# A nanobody on the helix and strand surface of a RatA family toxin

The nanobody covered a largely hydrophobic surface of its target, a type II toxin-antitoxin system RatA family toxin from Alphaproteobacteria. There, helices bearing leucine and alanine lay beside strands rich in phenylalanine, with a loop tryptophan and lysines nearby. All structures here were predicted, and binding outcomes were computed from them rather than measured.

Target sequence: MPRLSKQLVIEHRADEVFDLVADIKRYPEFIKWIRTMKVSGEREEDGVRKYRGEVDVGFKGFSERFATDIAADDENRTVEVSLARGPFKKLQNRWKMSPDGELGTVVDFFIDYEFRNPVLSLLAKANTTLAVNKIMKSFIDEADRRYGERRT

Starting nanobody: EVQLVESGGGVVQPGGSLRLSCAASGFDISSSIVYWYRQAAGIERELIASIITSGLLYYVKSVKGRFTISRDNSENTMYLQMNSLRAEDTGLYYCAKLDFGYDGEAILLGLYREYWGQGTLVTVSS

This is the structural model for those sequences.
């Protein structure tokens, strides 16, 4: 069962990184397999913003639509993602952004998932670290574009 | 055109052996993710064995140690050697191919196409 915990440092402020991760409507601008993202059901419960992302993904004639439920906690700078509908048997994803000095962020990333197609889950298990690293690179590059490069 | 043609099914006694073949055309089996499903009557099909890469094989617990998946790249053919067969191994056996033309990072999005053949029947007499 694919599960990964990863910690990394991003050279941007924790509020900036949190805003980037929570702002899923802009994911199509910088994640190349996301064609569209529709956000709905926006509400606040107990100080946590909750919304649904309906995503259309595609690559070279393959396409899929799925939906996730997001809980973005501004106070604790956490983003929790769970499955609403899609090719997964289960999906849990959590981001936590903690300040690293004035200009940096420690990101604690967690994902636990299983696909309905078991071969896809086996393949994903072998490739989870690589996939996460490439996704993180996309977020770092977008943070640099949005907020200016701050690494020395 | 991607095609998969299974053969080698038949009737066998408990404890016996069979070797299934899956002849592939329209793609190169040596560079493909290929596997076997089986489907007993009234039950959803079950993944039983797969080749993910040349060094990564998978078997479901119920067949591990009894079944062996392999391929012959020169014949573009995948095999399933089934030993120590049991009544519960009775079913329709399909070979399949997973096509996902994505970089590894896209795997977390679950984008794929699956191809399989018509199946070959294995009956373990009770």
């Amino acid at each position: 069962m694919p599960r990964l915990s990863k910690q990394l440092v991003i050279e941007h402020r924790a509020d900036e990184v949190f805003d980037l991760v929570a702002d899923i409507k802009r994911y199509p601008e910088f994640i190349k397999w996301i064609r569209t993202m529709k956000v709905s059901g926006e509400r606040e419960e107990d100080g946590v913003r909750k919304y649904r992302g309906e995503v259309d993904v595609g690559f070279k004639g393959f396409s899929e639509r799925f939906a996730t439920d997001i809980a973005a906690d501004d106070e604790n700078r956490t983003v929790e993602v769970s499955l609403a509908r899609g090719p997964f048997k289960k999906l849990q994803n959590r981001w936590k952004m903690s300040p690293d000095g004035e200009l940096g962020t420690v990101v604690d990333f967690f994902i636990d998932y299983e696909f309905r197609n078991p071969v896809l889950s086996l393949l994903a298990k072998a490739n989870t670290t690589l996939a996460v690293n490439k996704i993180m690179k996309s977020f770092i590059d977008e943070a640099d574009r949005r907020y200016g490069e701050r690494r020395t | 055109e991607v095609q998969l043609v299974e053969s080698g099914g038949g009737v066998v006694q408990p404890g016996g052996s069979l070797r299934l073949s899956c002849a592939a055309s329209g793609f190169d089996i040596s560079s493909s993710i290929v596997y076997w499903y089986r489907q007993a009557a009234g039950i959803e099909r079950e993944l039983i064995a797969s080749i993910i890469t040349s060094g990564l094989l998978y078997y479901v617990k119920s067949v591990k140690g009894r079944f062996t998946i392999s391929r012959d790249n020169s014949e573009n053919t995948m095999y399933l050697q089934m030993n120590s067969l049991r009544a519960e191994d009775t079913g329709l056996y399909y070979c399949a191919k997973l096509d996902f033309g994505y970089d590894g990072e896209a795997i977390l999005l679950g984008l794929y196409r699956e191809y399989w053949g018509q199946g070959t029947l294995v009956t373990v007499s009770s």

Numbering runs sequentially along each chain and follows no antibody scheme. At the start, the binder's CDR1, CDR2 and framework met target P118, V119, L122 and L123, while its long CDR3 loop spread across the helices, the strands and target W33. Each step edited the best design so far.

## The target helices and the lysine edge

The binder with F100V+G104P was predicted to outbind the starting design. Binder G104 had only grazed target A131, whereas proline rested against N127, L130 and A131. Valine preserved the phenylalanine's contact with target L123. Proline may have added packing while stiffening the loop, but neither edit was tested alone. Both were carried forward.

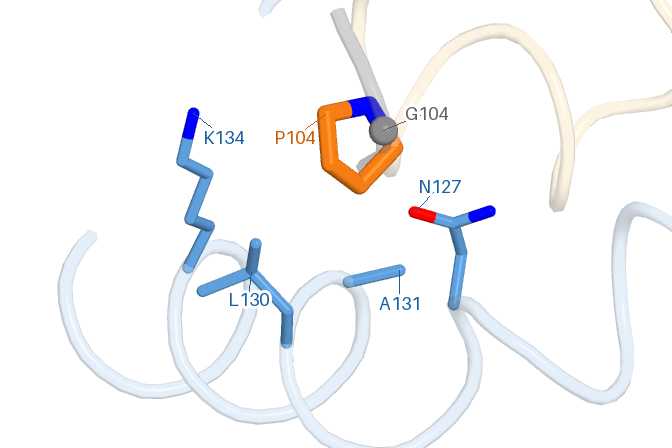
G104P beside target N127, L130, A131 and K134, with the old residue in gray, the new in orange and the target's residues in blue. Dashes in these pictures mark polar contacts in a single prediction; only those that persist from model to model count as bonds in the text.

Against the target, I33V+L108F made for an essentially unchanged binder in the prediction, and the pair was set aside. Binder F108 retained the leucine's contacts with target Y113 and A131 and also reached I111, V132 and I135, while binder V33 settled against target L123. Touching more of the target brought no evident benefit.

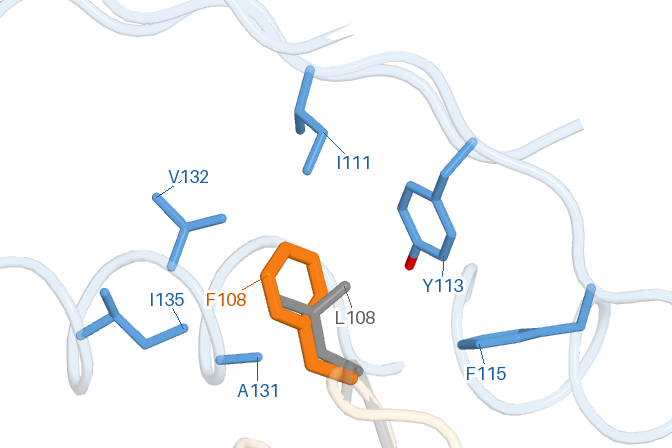
L108F among target I111, Y113, F115, A131, V132 and I135.

Grafting Y35R+E105G onto the best design so far greatly loosened its predicted grip. Arginine kept the tyrosine's hydrogen bond to target N117 and its contact with V119, but glycine gave up the glutamate's packing against target W33, K134 and I135. Binder E114 also lost its hydrogen bond to target N117. Stripping away the side chain at 105 plausibly hurt, though the new charge at 35 may have too.

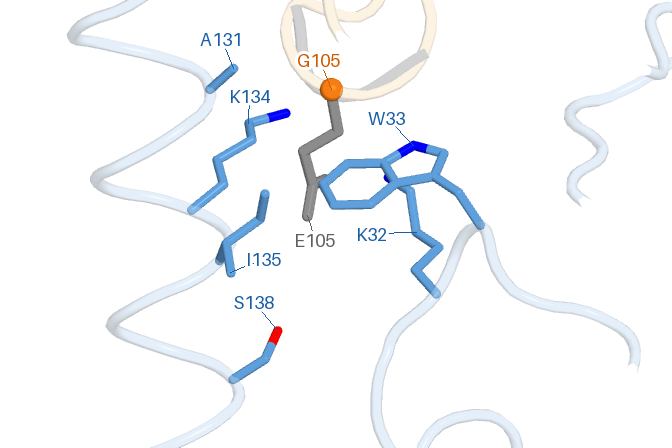
E105G near target K32, W33, K134 and I135.

The binder with P104H+R113I fell far short of the best design so far in predicted binding. The edits replaced the proline lying against target N127, L130 and A131, and the arginine that hydrogen-bonded to the backbone of target G61 and leaned on F62. The variant could not be placed reliably, so its new contacts were unknown.

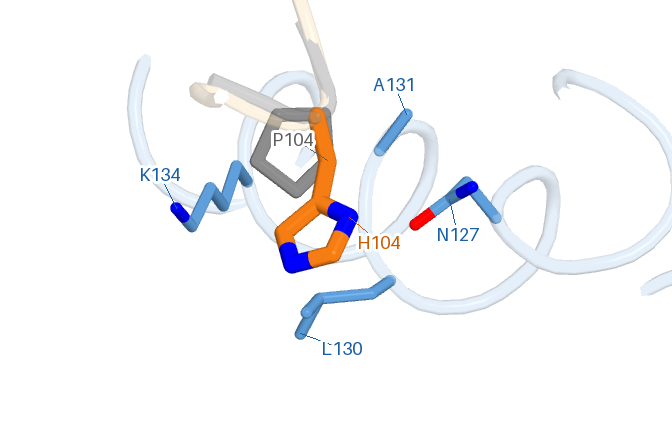
P104H with target N127, L130, A131 and K134.

D103Y+I107D made for a far worse predicted binder. Binder D103 had formed salt bridges with target K32 and K134, and binder I107 had covered target L123 and A124. Again no dependable binding arrangement emerged. Removing a charge from beside lysines and putting one on a nonpolar helix surface could each have been costly.

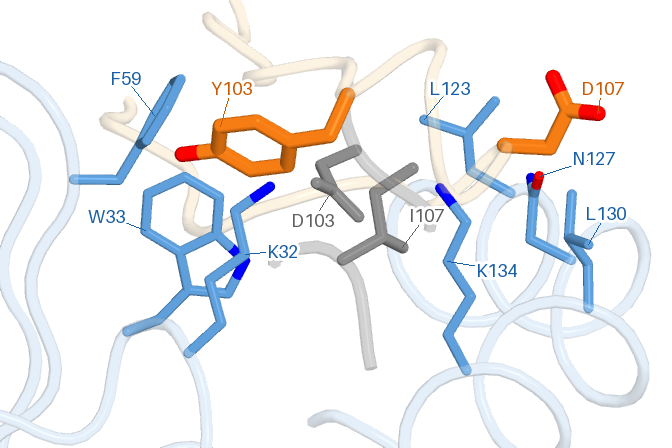
D103Y+I107D laid onto the earlier design's pose, near target K32, W33, L123 and K134.

Adding V100L+L108F loosened the modelled grip of the best design so far. Phenylalanine again spread toward target I111, V132 and I135, but binder L100 only skimmed target L123, where valine had packed. Because L108F had been tolerated alongside I33V, suspicion fell on the shape of leucine at 100, although no step isolated it.

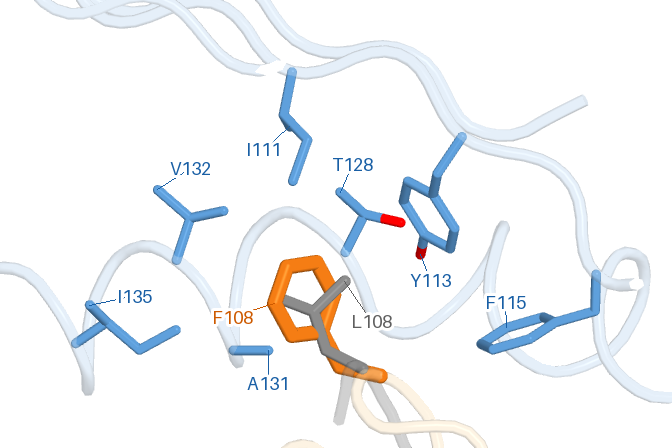
L108F with target I111, Y113, T128, A131, V132 and I135.

## Around target N117 and the adjoining helix

The binder with Y35H+I107W was predicted to underperform the best design so far. Histidine stayed against target V119 but lacked the tyrosine's hydrogen bond to N117, which binder Y37 now supplied. Tryptophan added target L120 to the isoleucine's contacts, while binder V100 came away from target L123. The large ring may have displaced its neighbour.

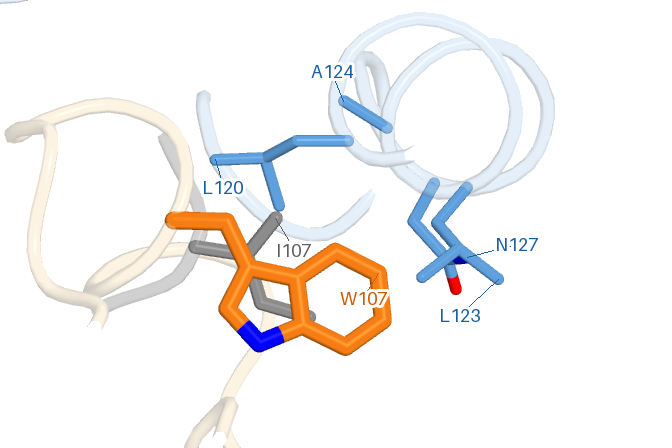
I107W against target L120, L123, A124 and N127.

Y35N+G110V made for a far worse binder in the model. Asparagine hardly reached target N117 and gave up the tyrosine's contact with V119. Valine met target F115 and A124 where glycine had made little contact, yet binder D103 lost its packing with target W33, and binder P104 with target A131. Perhaps the loop needed glycine's small size or backbone freedom at 110.

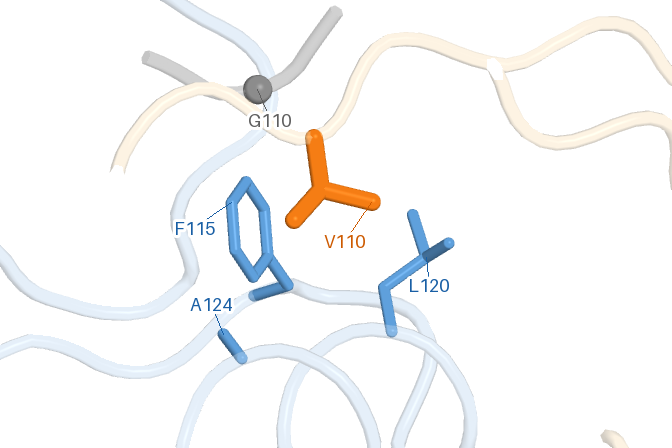
G110V beside target F115, L120 and A124.

## The strands around target F59 and F62

Introducing Y58P+L111D weakened the predicted hold of the best design so far. Proline lost the tyrosine's contact with target L122. Binder L111 had lain across target V57, G58, F62, S63 and E64, whereas aspartate turned to F59 and W33, hydrogen-bonding to the latter. That bond apparently did not repay the packing lost at the edited positions.

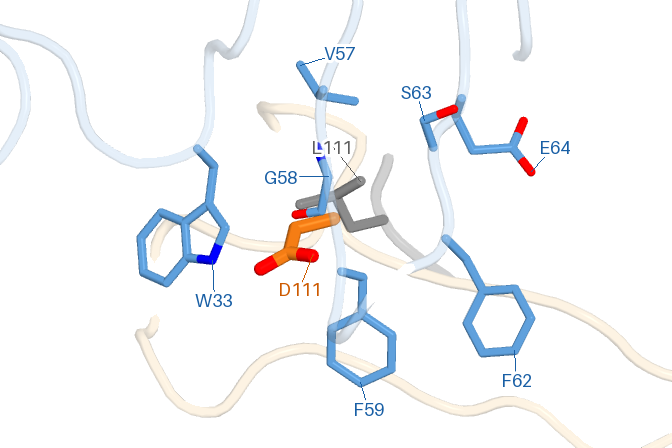
L111D with target W33 and the stretch from V57 to E64.

The binder with D99E+Y102S roughly matched the best design so far in predicted binding and was not kept. Glutamate lay against target F62 as aspartate had, and neither tyrosine nor serine at 102 touched the target consistently. The similar contacts fitted the similar outcome.

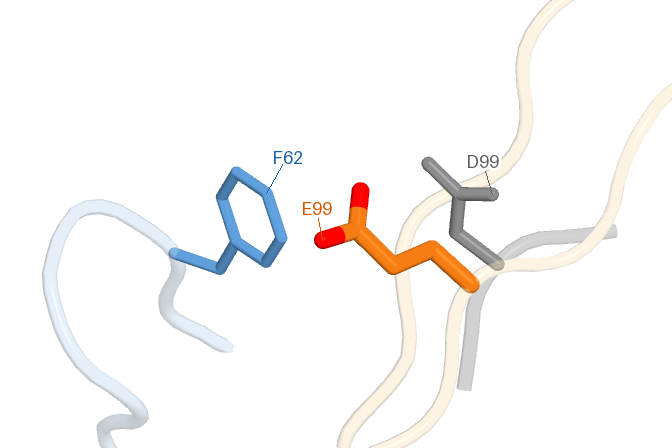
D99E beside target F62.

Against the target, D99E+G101L made for a better predicted binder, and both edits were carried forward. Binder G101 had merely brushed target F59 and F62, while leucine packed against both, as suits a nonpolar side chain beside aromatic rings. Binder E99 stayed on target F62. Since D99E had brought no gain in the previous pairing, leucine was the likelier contributor, though it was never tried alone.

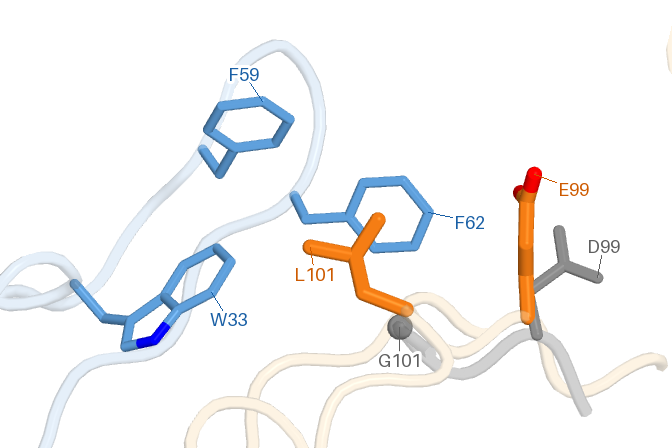
D99E+G101L near target W33, F59 and F62.

Grafting Y35P+Y112N onto that design improved its predicted grip, and both edits were retained. Binder N112 kept the tyrosine's contact with target L120, and its backbone gained a hydrogen bond to the backbone of target S63. Asparagine may have let the loop settle closer to the strand. Binder P35 made no consistent contact, but binder Y37 took over the hydrogen bond to target N117. That handover had also occurred in poorer variants, so it could not alone explain the gain, and the edits' contributions remained unseparated.

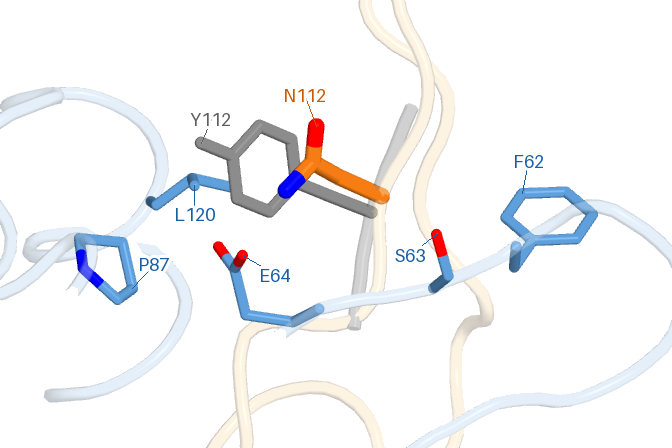
Y112N with target F62, S63, E64 and L120.

## Target W33 and its neighbours

The binder with E105Y+L109K was predicted to perform far below the new best design so far. Binder E105 had packed against target W33, K134 and I135, and binder L109 against target W33 and V57. The variant's position on the target was too uncertain to interpret, but burying a lysine in that nonpolar site, or fitting a bulky ring at 105, could have disrupted the loop.

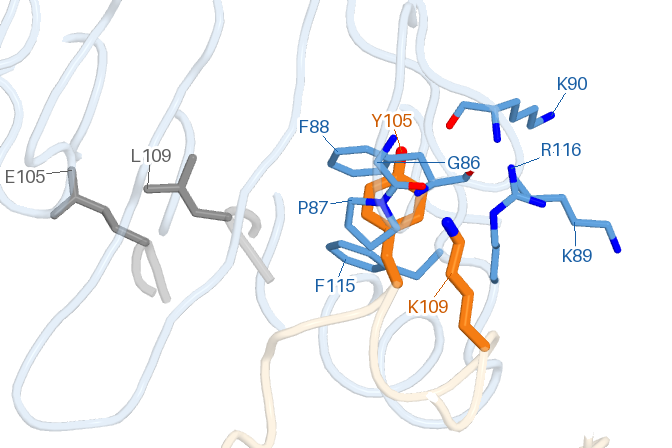
E105Y+L109K laid onto the earlier design's pose, with target G86 to K90, F115 and R116.

P104I+A106E made for a far worse binder by computation. Isoleucine kept the proline's contacts with target L130 and A131 and added K134. Glutamate kept the alanine's contact with target W33, reached F59 and formed a salt bridge with K32. However, binder L98 left target L120, and target W33 lost both its packing with binder L101 and its hydrogen bond to binder D103. The local gains may have come at the expense of loop shape.

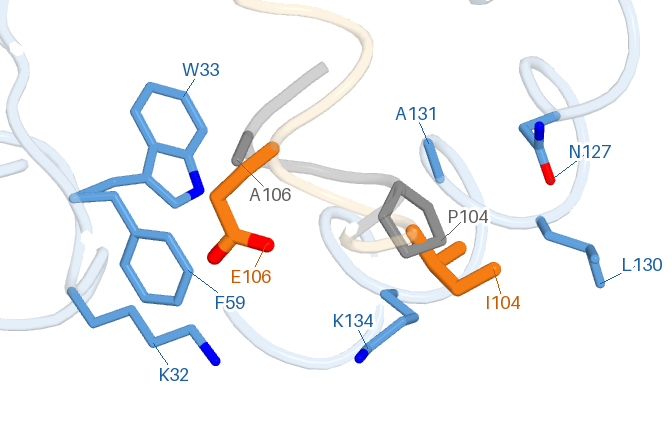
P104I+A106E among target K32, W33, F59, L130, A131 and K134.

Adding E105V+A106L left the predicted grip about the same, so the best design so far stood. Valine covered target W33, K134 and I135 as glutamate had, plus A131, suggesting that packing mattered more than charge at 105. Leucine extended from target W33 to F59, but binder L101 and L109 lost their packing with W33, possibly offsetting any gain.

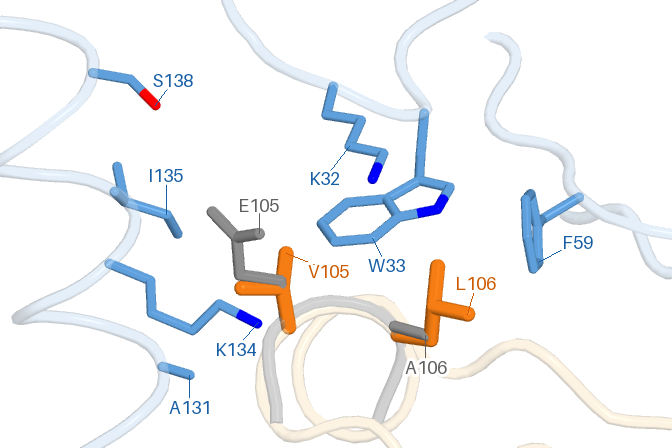
E105V+A106L near target W33, F59, A131, K134 and I135.

The binder with L101M+N112A underperformed the best design so far in the prediction. Methionine still met target F59 and F62 but lacked the leucine's contact with W33. Alanine stayed against target L120 without the backbone hydrogen bond to S63. Either loss could have mattered, and a smaller side chain at 112 was evidently not enough to secure that bond.

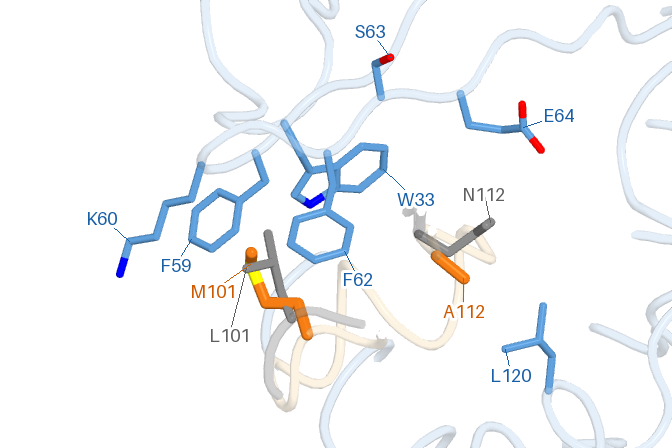
L101M+N112A with target W33, F59, F62, S63 and L120.

I33V+A106F made for a far worse predicted binder. Valine withdrew from target V119, where isoleucine had packed. Phenylalanine spanned target W33 and F59, but binder L47, L98 and L101 lost target P118, L120 and W33, respectively. I33V had been tolerated in an earlier pairing, so crowding by the ring at 106 was a plausible but unproven cause.

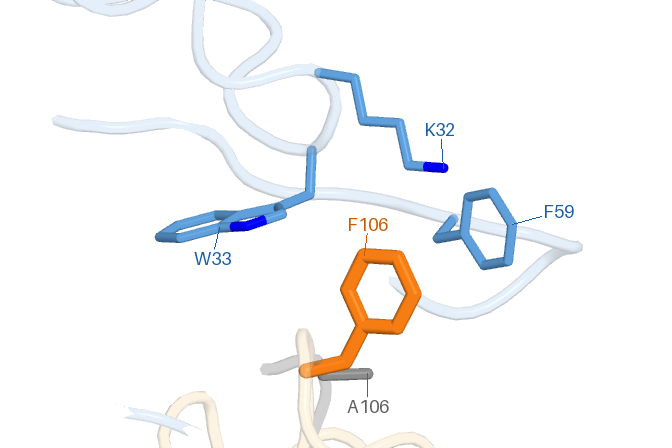
A106F beside target K32, W33 and F59.

Grafting L111F+E114Y onto the best design so far loosened its computed grip. Phenylalanine kept the leucine's strand contacts and added target F59 and E64, but left W33, as did binder L101. Tyrosine hydrogen-bonded to target N117, which glutamate had scarcely reached, while binder Y37 lost its own bond there. The larger side chains seemed to displace existing contacts as they made new ones.

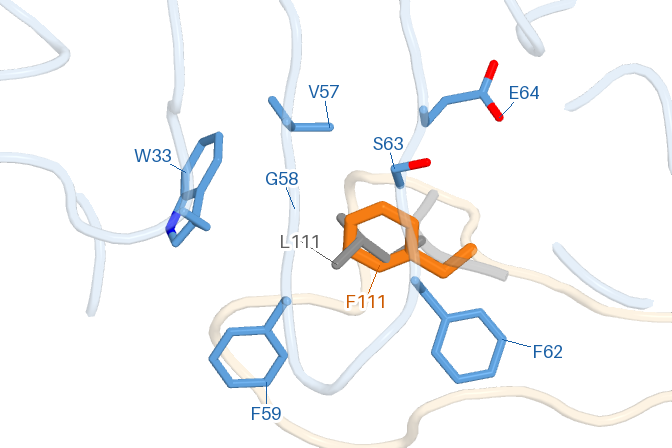
L111F against target W33, V57, F59, F62 and E64.

## The whole interface

The best design overall carried Y35P+D99E+F100V+G101L+G104P+Y112N. It was predicted to bind far better than the starting nanobody, and its interface was modelled with confidence.

Final nanobody: EVQLVESGGGVVQPGGSLRLSCAASGFDISSSIVPWYRQAAGIERELIASIITSGLLYYVKSVKGRFTISRDNSENTMYLQMNSLRAEDTGLYYCAKLEVLYDPEAILLGLNREYWGQGTLVTVSS

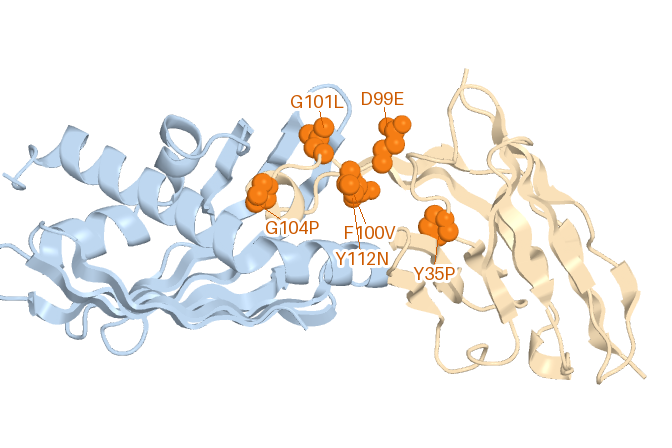
The final complex, with the target in pale blue, the binder in pale orange and the side chains that differ from the start as orange spheres.

The predictions favored a CDR3 that laid moderately sized nonpolar side chains over the target. Binder V100, P104, I107 and L108 covered the target helices from L123 to A131, while binder L101, L109 and L111 covered target W33 and the strands. Outside CDR3, binder I33, L47, I52 and Y58 enclosed the patch at target P118, V119 and L122.

The favored polar residues had defined partners: binder D103 with target W33 and K134, binder Y37 with target N117, and the backbone of binder N112 with that of target S63. Binder position 105 appeared to need a side chain that packed, whether glutamate or valine, and 106 accommodated alanine or leucine.

Because edits came in pairs, the warnings about single positions remained inferences. The predictions disfavored designs with new charges at binder 106, 107, 109 or 111, aromatic bulk at 105, 106, 107 or 111, or replacements for P104 and G110. They favored adding packing and backbone hydrogen bonding while the rest of the loop stayed seated.